# Designing a nanobody against a Pseudomonas antirestriction protein

The target is an antirestriction protein from Pseudomonas.

Target sequence, possibly a single domain: MSCVFRSFGRYSVTIEQYAQNVMRESCAAYSGGLWDYYELSNAGFYMVPTGADTYQVSRSNYFEGELSAEAVGIMVTLAAIMTAWGRYEIDLMGLRYESLIDYAREHAEWPLIRAALD

Starting nanobody, numbered sequentially along the chain: QVQLVESGGGLVQPGGSLRLSCAASGFTFRFSVMNWYRQVPGQGLEWVTSIGIFGRTNYADSVKGRFTVSRDNPKSTVSLQMNSLKPEDTGVYYCMAQSKIRPDDKHWGQGTQVTVSS

Predicted structure:
């Protein structure tokens, strides 16, 4: 049973698709490929693209910056959860959001992750 | 349904201070970018300030250093502290919410009058 299914159940494909869409919209150099999946001890989840060590990110809020693969993965996963939370309005999305945001706030690249999402 | 209600406007002397408040209901406040606009007599709407979902603030040059925007997500309110007020700050101040999860949704309040006059 996949890591993303443990975290999101029947919403797993939706979360993956939303995260990949955010990545496509945010990084011109992204052309698909494999993702690594991470489960956090606080029940958080995020996914990370494997195609490069860093990515140049451009967002509709005018953010421009270079993020590590892990940081961009956290960013796109948070954005995916926010979108799913707005669409489905279920407690699970809120729980996954809060767990991942707690982890993200302690990340060295949090100022960049926050700016990209703001 | 969706409501934004501004308050705190009034008459104040040049150099004085006012604090505006905007109470929100009927939408997901924490995922909305909150904005203040003003209608100055004889002019169109002027953007004054914005506060993002993670608290990043931006200000029009004409108010930078004098105005401070803040948000209280538990109370679903955004506030505008206006210091060192000038006669040219006179106008109707509107709160506007733009959703990050439904970007086409923009919601406006009714406005509150601010008059800076001797």

Every structure and binding outcome here is computed, not measured.

## 1. Positions 30 and 102

What happens if the binder changes from R to K at position 30 in CDR1 and from R to K at position 102 in CDR3?

Prediction: Computed binding goes up, and this design becomes the parent, the basis for further changes. Lysine keeps the positive charge, so both salt bridges survive: position 30 with target E98, and position 102 with target E89. K102 also packs against E89, which may help, but neither change can be credited alone.

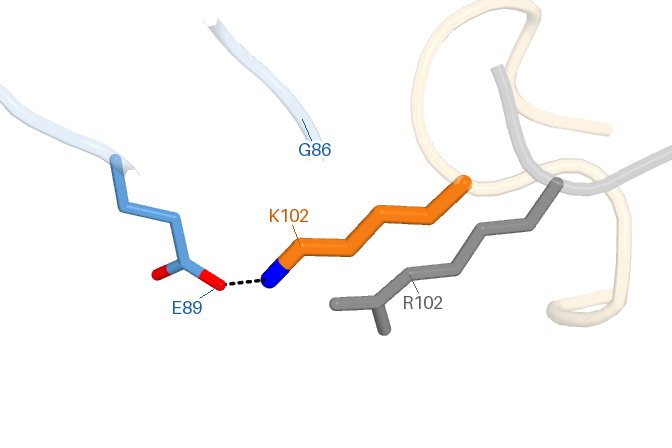
R to K at position 102 beside target G86 and E89, with the old side chain gray, the new one orange and target residues blue. In every panel, a dashed line is a polar contact in that particular model; the text follows the consensus of the predictions, so the two can differ.

## 2. Position 53

How does the binder respond to I to R at position 53, in CDR2?

Prediction: Predicted affinity falls sharply, and the parent stays. I53 makes a backbone hydrogen bond to target D118, whereas the variant cannot be placed reliably. A long, charged side chain may fit poorly here, even near an acidic residue.

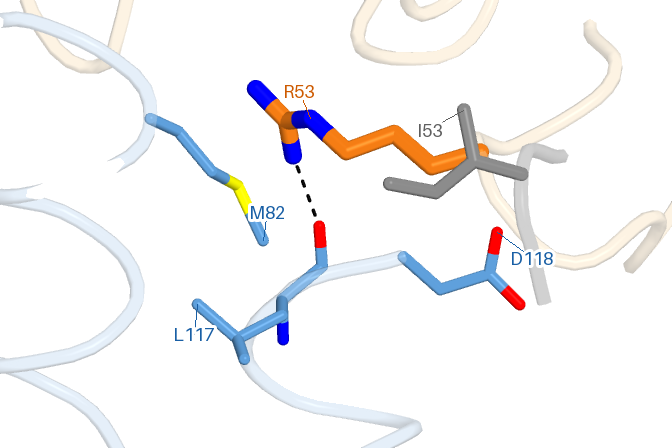
I to R at position 53, with target M82, L117 and D118.

## 3. Position 101

Does I to L at position 101, in CDR3, make a difference?

Prediction: Computed binding goes up, giving a new parent. The binder's I101 lies against target M82 and G86; leucine reaches M82 and W85. Branching farther from the backbone may let it meet the tryptophan's broad nonpolar surface. Hydrogen bonds also appear from binder G55's backbone to target D118, and from binder K100 to target L117's backbone.

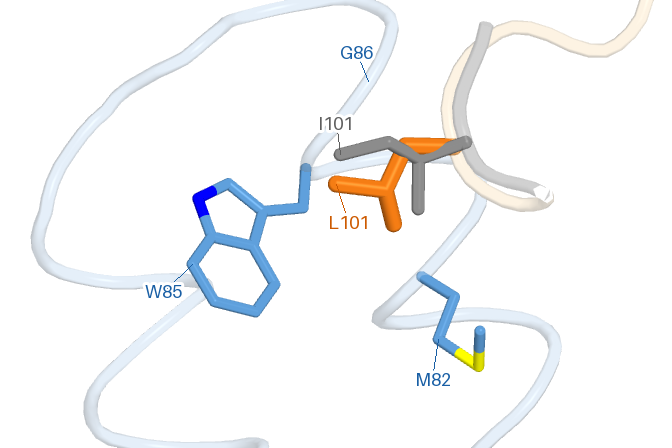
I to L at position 101, with target M82, W85 and G86.

## 4. Position 54

What follows from F to L at position 54, in CDR2?

Prediction: Predicted affinity falls steeply, so F54 is kept. Its ring rests against target I101, W110, R114, L117 and D118, and its backbone hydrogen-bonds to D118. With leucine the pose shifts: position 54 meets target G94 and L95 instead, and binder K100 loses its bond to target L117. Being nonpolar is apparently not enough to hold this site.

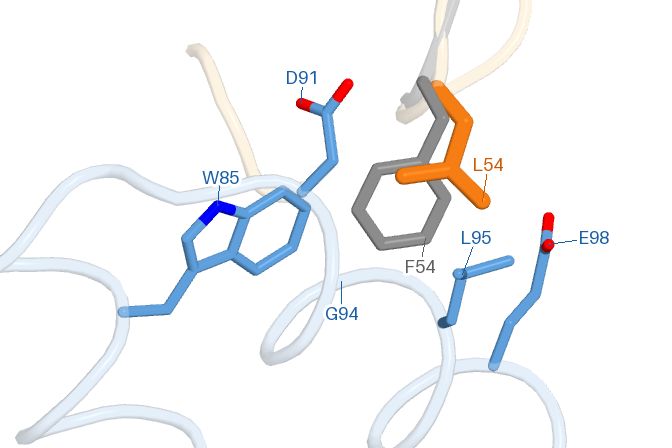
F to L at position 54, with the old binder laid onto the new pose near target G94 and L95.

## 5. Positions 53 and 102

What about I to R at position 53 together with K to Y at position 102?

Prediction: Computed binding goes far down, and neither change is kept. In the parent, I53 bonds to target D118, while K102 contacts target G86 and forms a salt bridge with E89. The variant has no dependable pose. Tyrosine cannot make that salt bridge, but R53 alone already causes a large fall, so tyrosine's own effect is unknown.

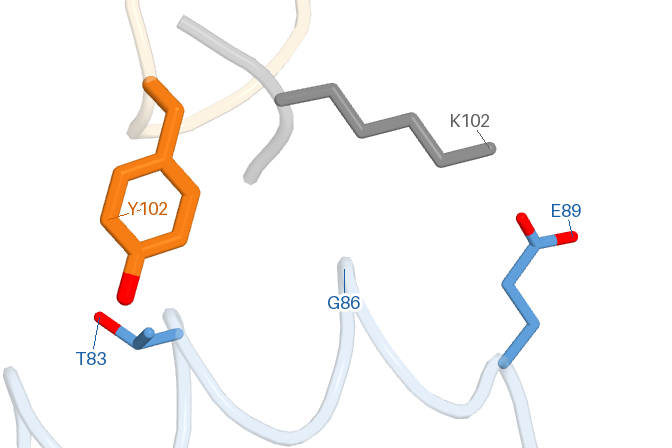
K to Y at position 102, with the variant laid onto the earlier pose near target T83, G86 and E89.

## 6. Position 101

Where does L to Y at position 101 take the binder?

Prediction: Predicted affinity falls, and leucine stays. Tyrosine keeps target M82 but trades W85 for A79 and T83. Binder I53 gains contact with M82, while binder K100 loses its bond to target L117 and K102 its packing against target E89. The larger ring seems to settle away from W85 and disturb its neighbours.

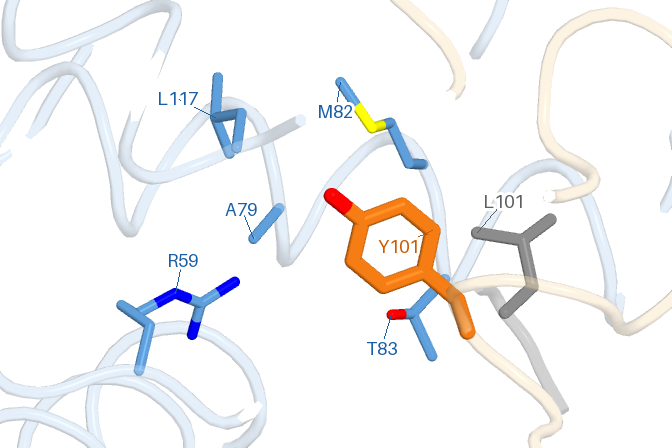
L to Y at position 101, with the old binder laid onto the new pose near target A79, M82 and T83.

## 7. Position 56

What is the effect of R to G at position 56, in CDR2?

Prediction: Computed binding goes up, and the variant becomes the parent. Arginine's packing against target F63 and D118 disappears, but the backbone hydrogen bond to D118 remains. Binder G55 loses its own bond to D118. These losses do not explain the gain; perhaps glycine lets the loop turn with less strain.

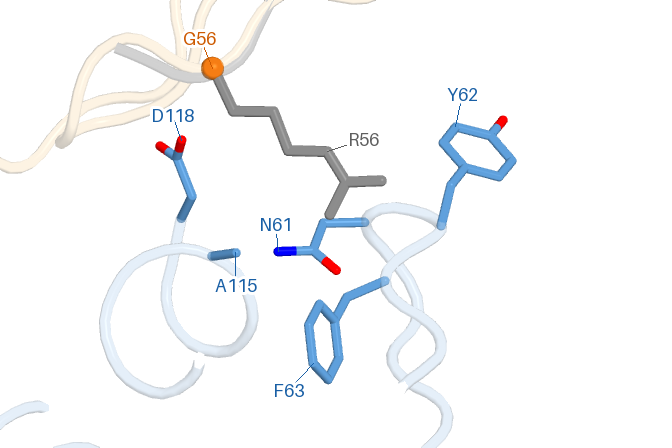
R to G at position 56, with target N61, Y62, F63, A115 and D118.

## 8. Position 54

How does F to Y at position 54 fare?

Prediction: Predicted affinity falls, leaving the parent in place. Tyrosine keeps phenylalanine's contacts with target W110, R114, L117 and D118, and adds a hydrogen bond to target Y97. Binder F31 and K100 gain contact with target M82, and binder L101 with target G86. More contacts need not mean a better design: burying a hydroxyl may cost more than its bond repays.

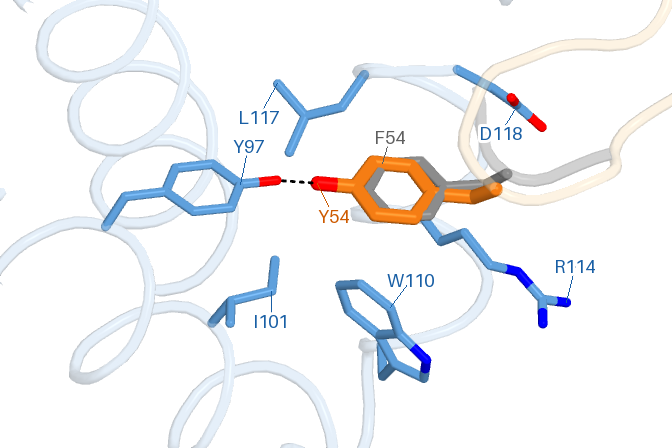
F to Y at position 54, with target Y97, W110, R114, L117 and D118.

## 9. Position 53

What does I to P at position 53 do?

Prediction: Computed binding goes down, so isoleucine remains. Proline touches target D118 but no longer hydrogen-bonds to it, and binder K102 loses contact with target G86. Proline has no backbone NH to donate, a likely reason for the fall.

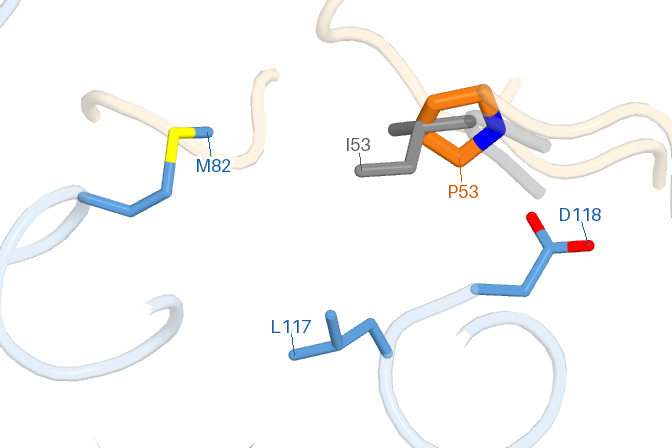
I to P at position 53, with target M82, L117 and D118.

## 10. Position 54

What comes of F to H at position 54?

Prediction: There is a large fall in predicted affinity, and the parent stands. Histidine retains target W110, R114, L117 and the backbone bond to D118. It stops packing against D118, touches target I101 and hydrogen-bonds to target Y97. As with tyrosine, a polar group seems to suit this largely nonpolar site poorly, and the smaller ring may fill it less well.

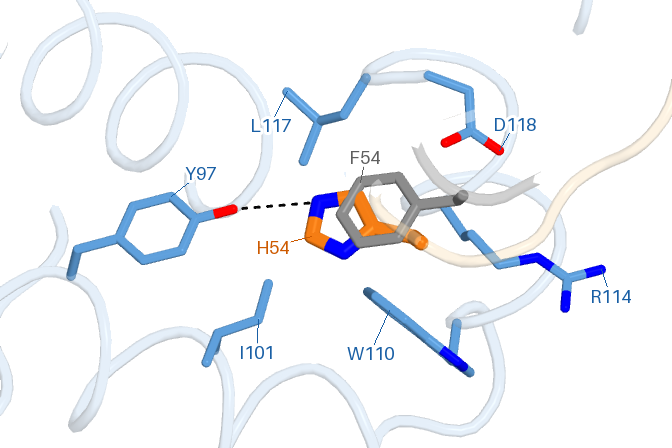
F to H at position 54, with target Y97, I101, W110, R114, L117 and D118.

## 11. Positions 52 and 54

Suppose CDR2 takes G to K at position 52 and F to N at position 54: what then?

Prediction: Computed binding goes down sharply, and both changes are dropped. In the parent, G52 only grazes target D118 and F54 sits against target W110, R114, L117 and D118. The variant's placement is too uncertain to read contacts from. Losing the ring could be enough, though crowding by lysine cannot be excluded.

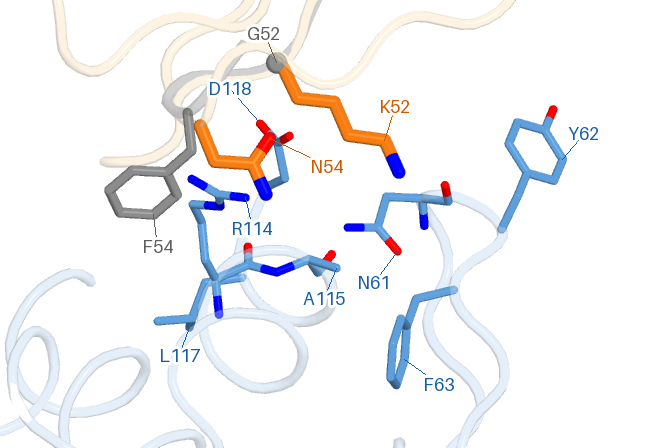
G to K at position 52 and F to N at position 54, with the variant laid onto the earlier pose near target R114, L117 and D118.

## 12. Position 30

What if the charge is reversed, with K to E at position 30?

Prediction: Predicted affinity holds about level, and the parent keeps lysine. By now K30 only brushes target E98, and glutamate makes no consistent contact with the target. The earlier salt bridge has faded, which probably explains why charge matters so little.

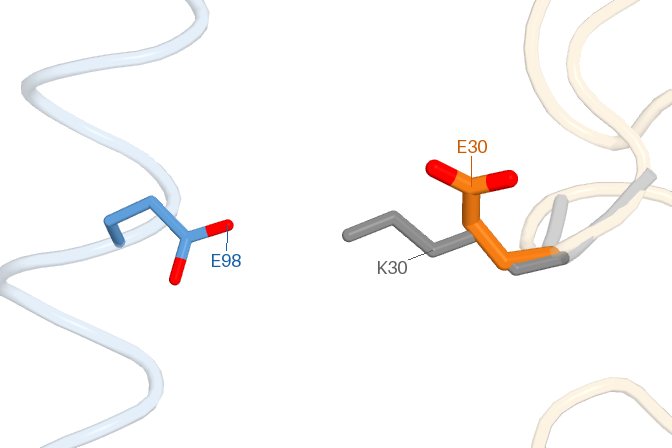
K to E at position 30, with target E98.

## 13. Position 52

How does G to H at position 52 turn out?

Prediction: Computed binding goes down, and glycine is retained. Histidine turns a glancing contact with target D118 into packing, and binder F31 gains contact with target M82. The contacts do not account for the fall; a side chain here may strain the loop.

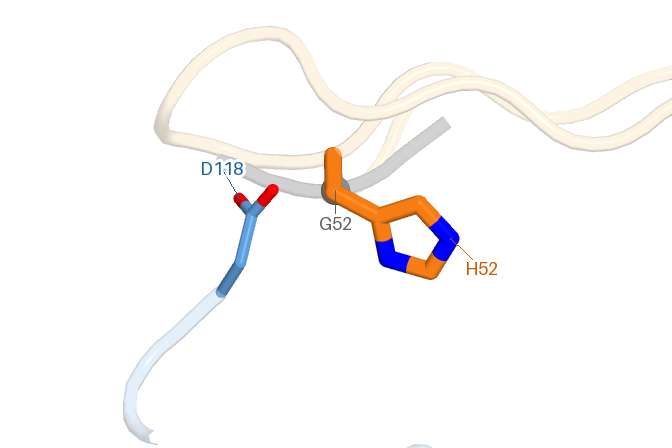
G to H at position 52, with target D118.

## 14. Positions 53 and 55

What results from I to S at position 53 with G to D at position 55?

Prediction: Predicted affinity falls, and the parent is unchanged. Serine preserves the backbone bond to target D118, and aspartate, like glycine, scarcely meets that residue. Binder K100, however, loses its hydrogen bond to D118's backbone, amid other small shifts. Lost nonpolar bulk or repulsion between the aspartates could be responsible; this step cannot separate them.

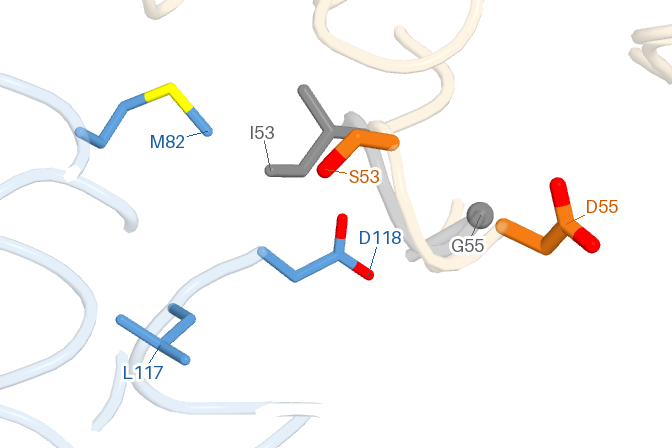
I to S at position 53 and G to D at position 55, with target M82, L117 and D118.

## 15. Position 54

What does the binder make of F to E at position 54?

Prediction: Computed binding goes far down, so phenylalanine stays. Glutamate forms a salt bridge with target R105, touches target I101, W110 and R114, and keeps the backbone bond to D118. It gives up packing against L117 and D118. The salt bridge apparently cannot offset losing the ring and partly burying a charge.

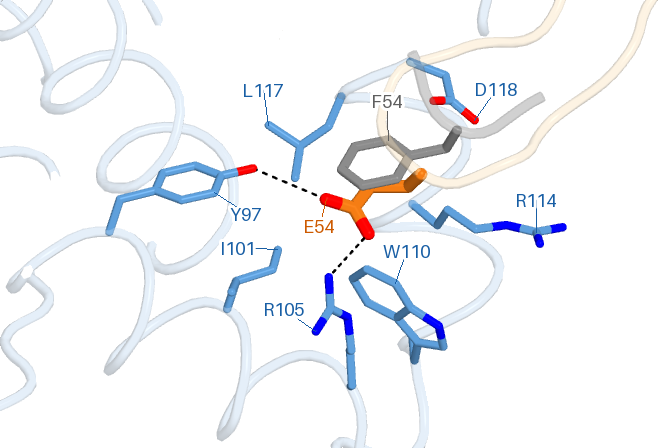
F to E at position 54, with target I101, R105, W110, R114, L117 and D118.

## 16. Position 101

Does L to M at position 101 alter the outcome?

Prediction: Predicted affinity is essentially unchanged, and leucine is kept. Methionine exchanges target M82 for G86 while still lying against W85. Both residues that reach W85 do better than isoleucine and tyrosine, which miss it, suggesting that this contact matters.

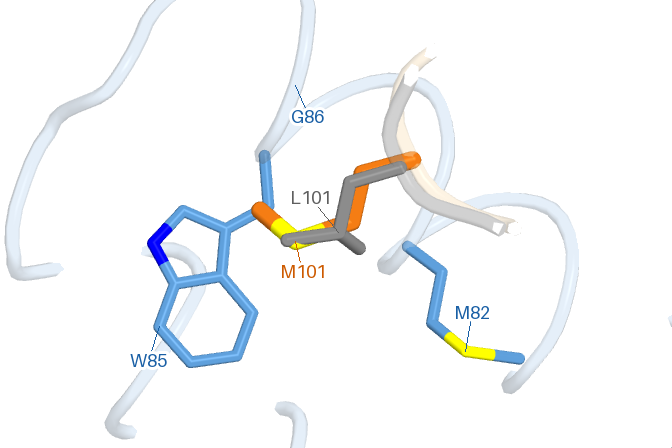
L to M at position 101, with target M82, W85 and G86.

## What this target wants

The best design comes from step 7 and carries R to K at positions 30 and 102, I to L at position 101, and R to G at position 56. Its predicted affinity is far above the start's, with moderate confidence in the modelled interface.

Final sequence: QVQLVESGGGLVQPGGSLRLSCAASGFTFKFSVMNWYRQVPGQGLEWVTSIGIFGGTNYADSVKGRFTVSRDNPKSTVSLQMNSLKPEDTGVYYCMAQSKLKPDDKHWGQGTQVTVSS

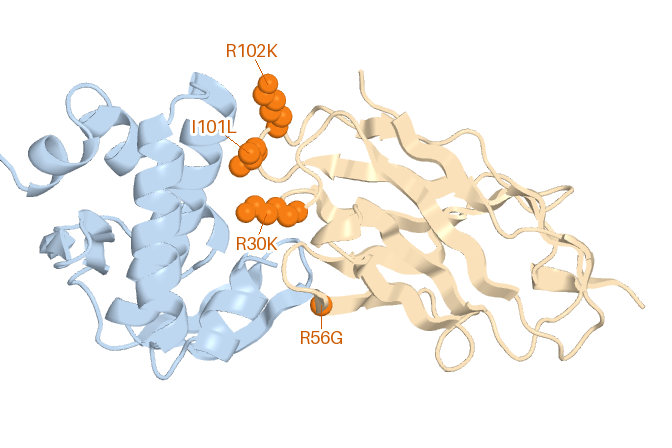
The final complex, with the target pale blue, the binder pale orange and the side chains that differ from the start as orange spheres.

Above all, the predictions favor phenylalanine at binder position 54, against target W110, R114, L117 and D118. Around it, they favor backbone hydrogen bonds from binder positions 53, 54 and 56 to target D118, with isoleucine at 53, glycine at 52 and 56, and binder K100 bonding to D118's backbone.

Along the target helix bearing M82 and W85, they favor leucine or methionine at binder position 101, with lysine at 102 paired to target E89 in the adjoining loop. Binder F31 rests against target W85 and Y97 but is never varied, and charge at binder position 30 matters little.

The predictions argue against smaller, polar or charged replacements for the binder's F54, even those that add a hydrogen bond or salt bridge. They also disfavor arginine or proline at 53, histidine at 52 and tyrosine at 101.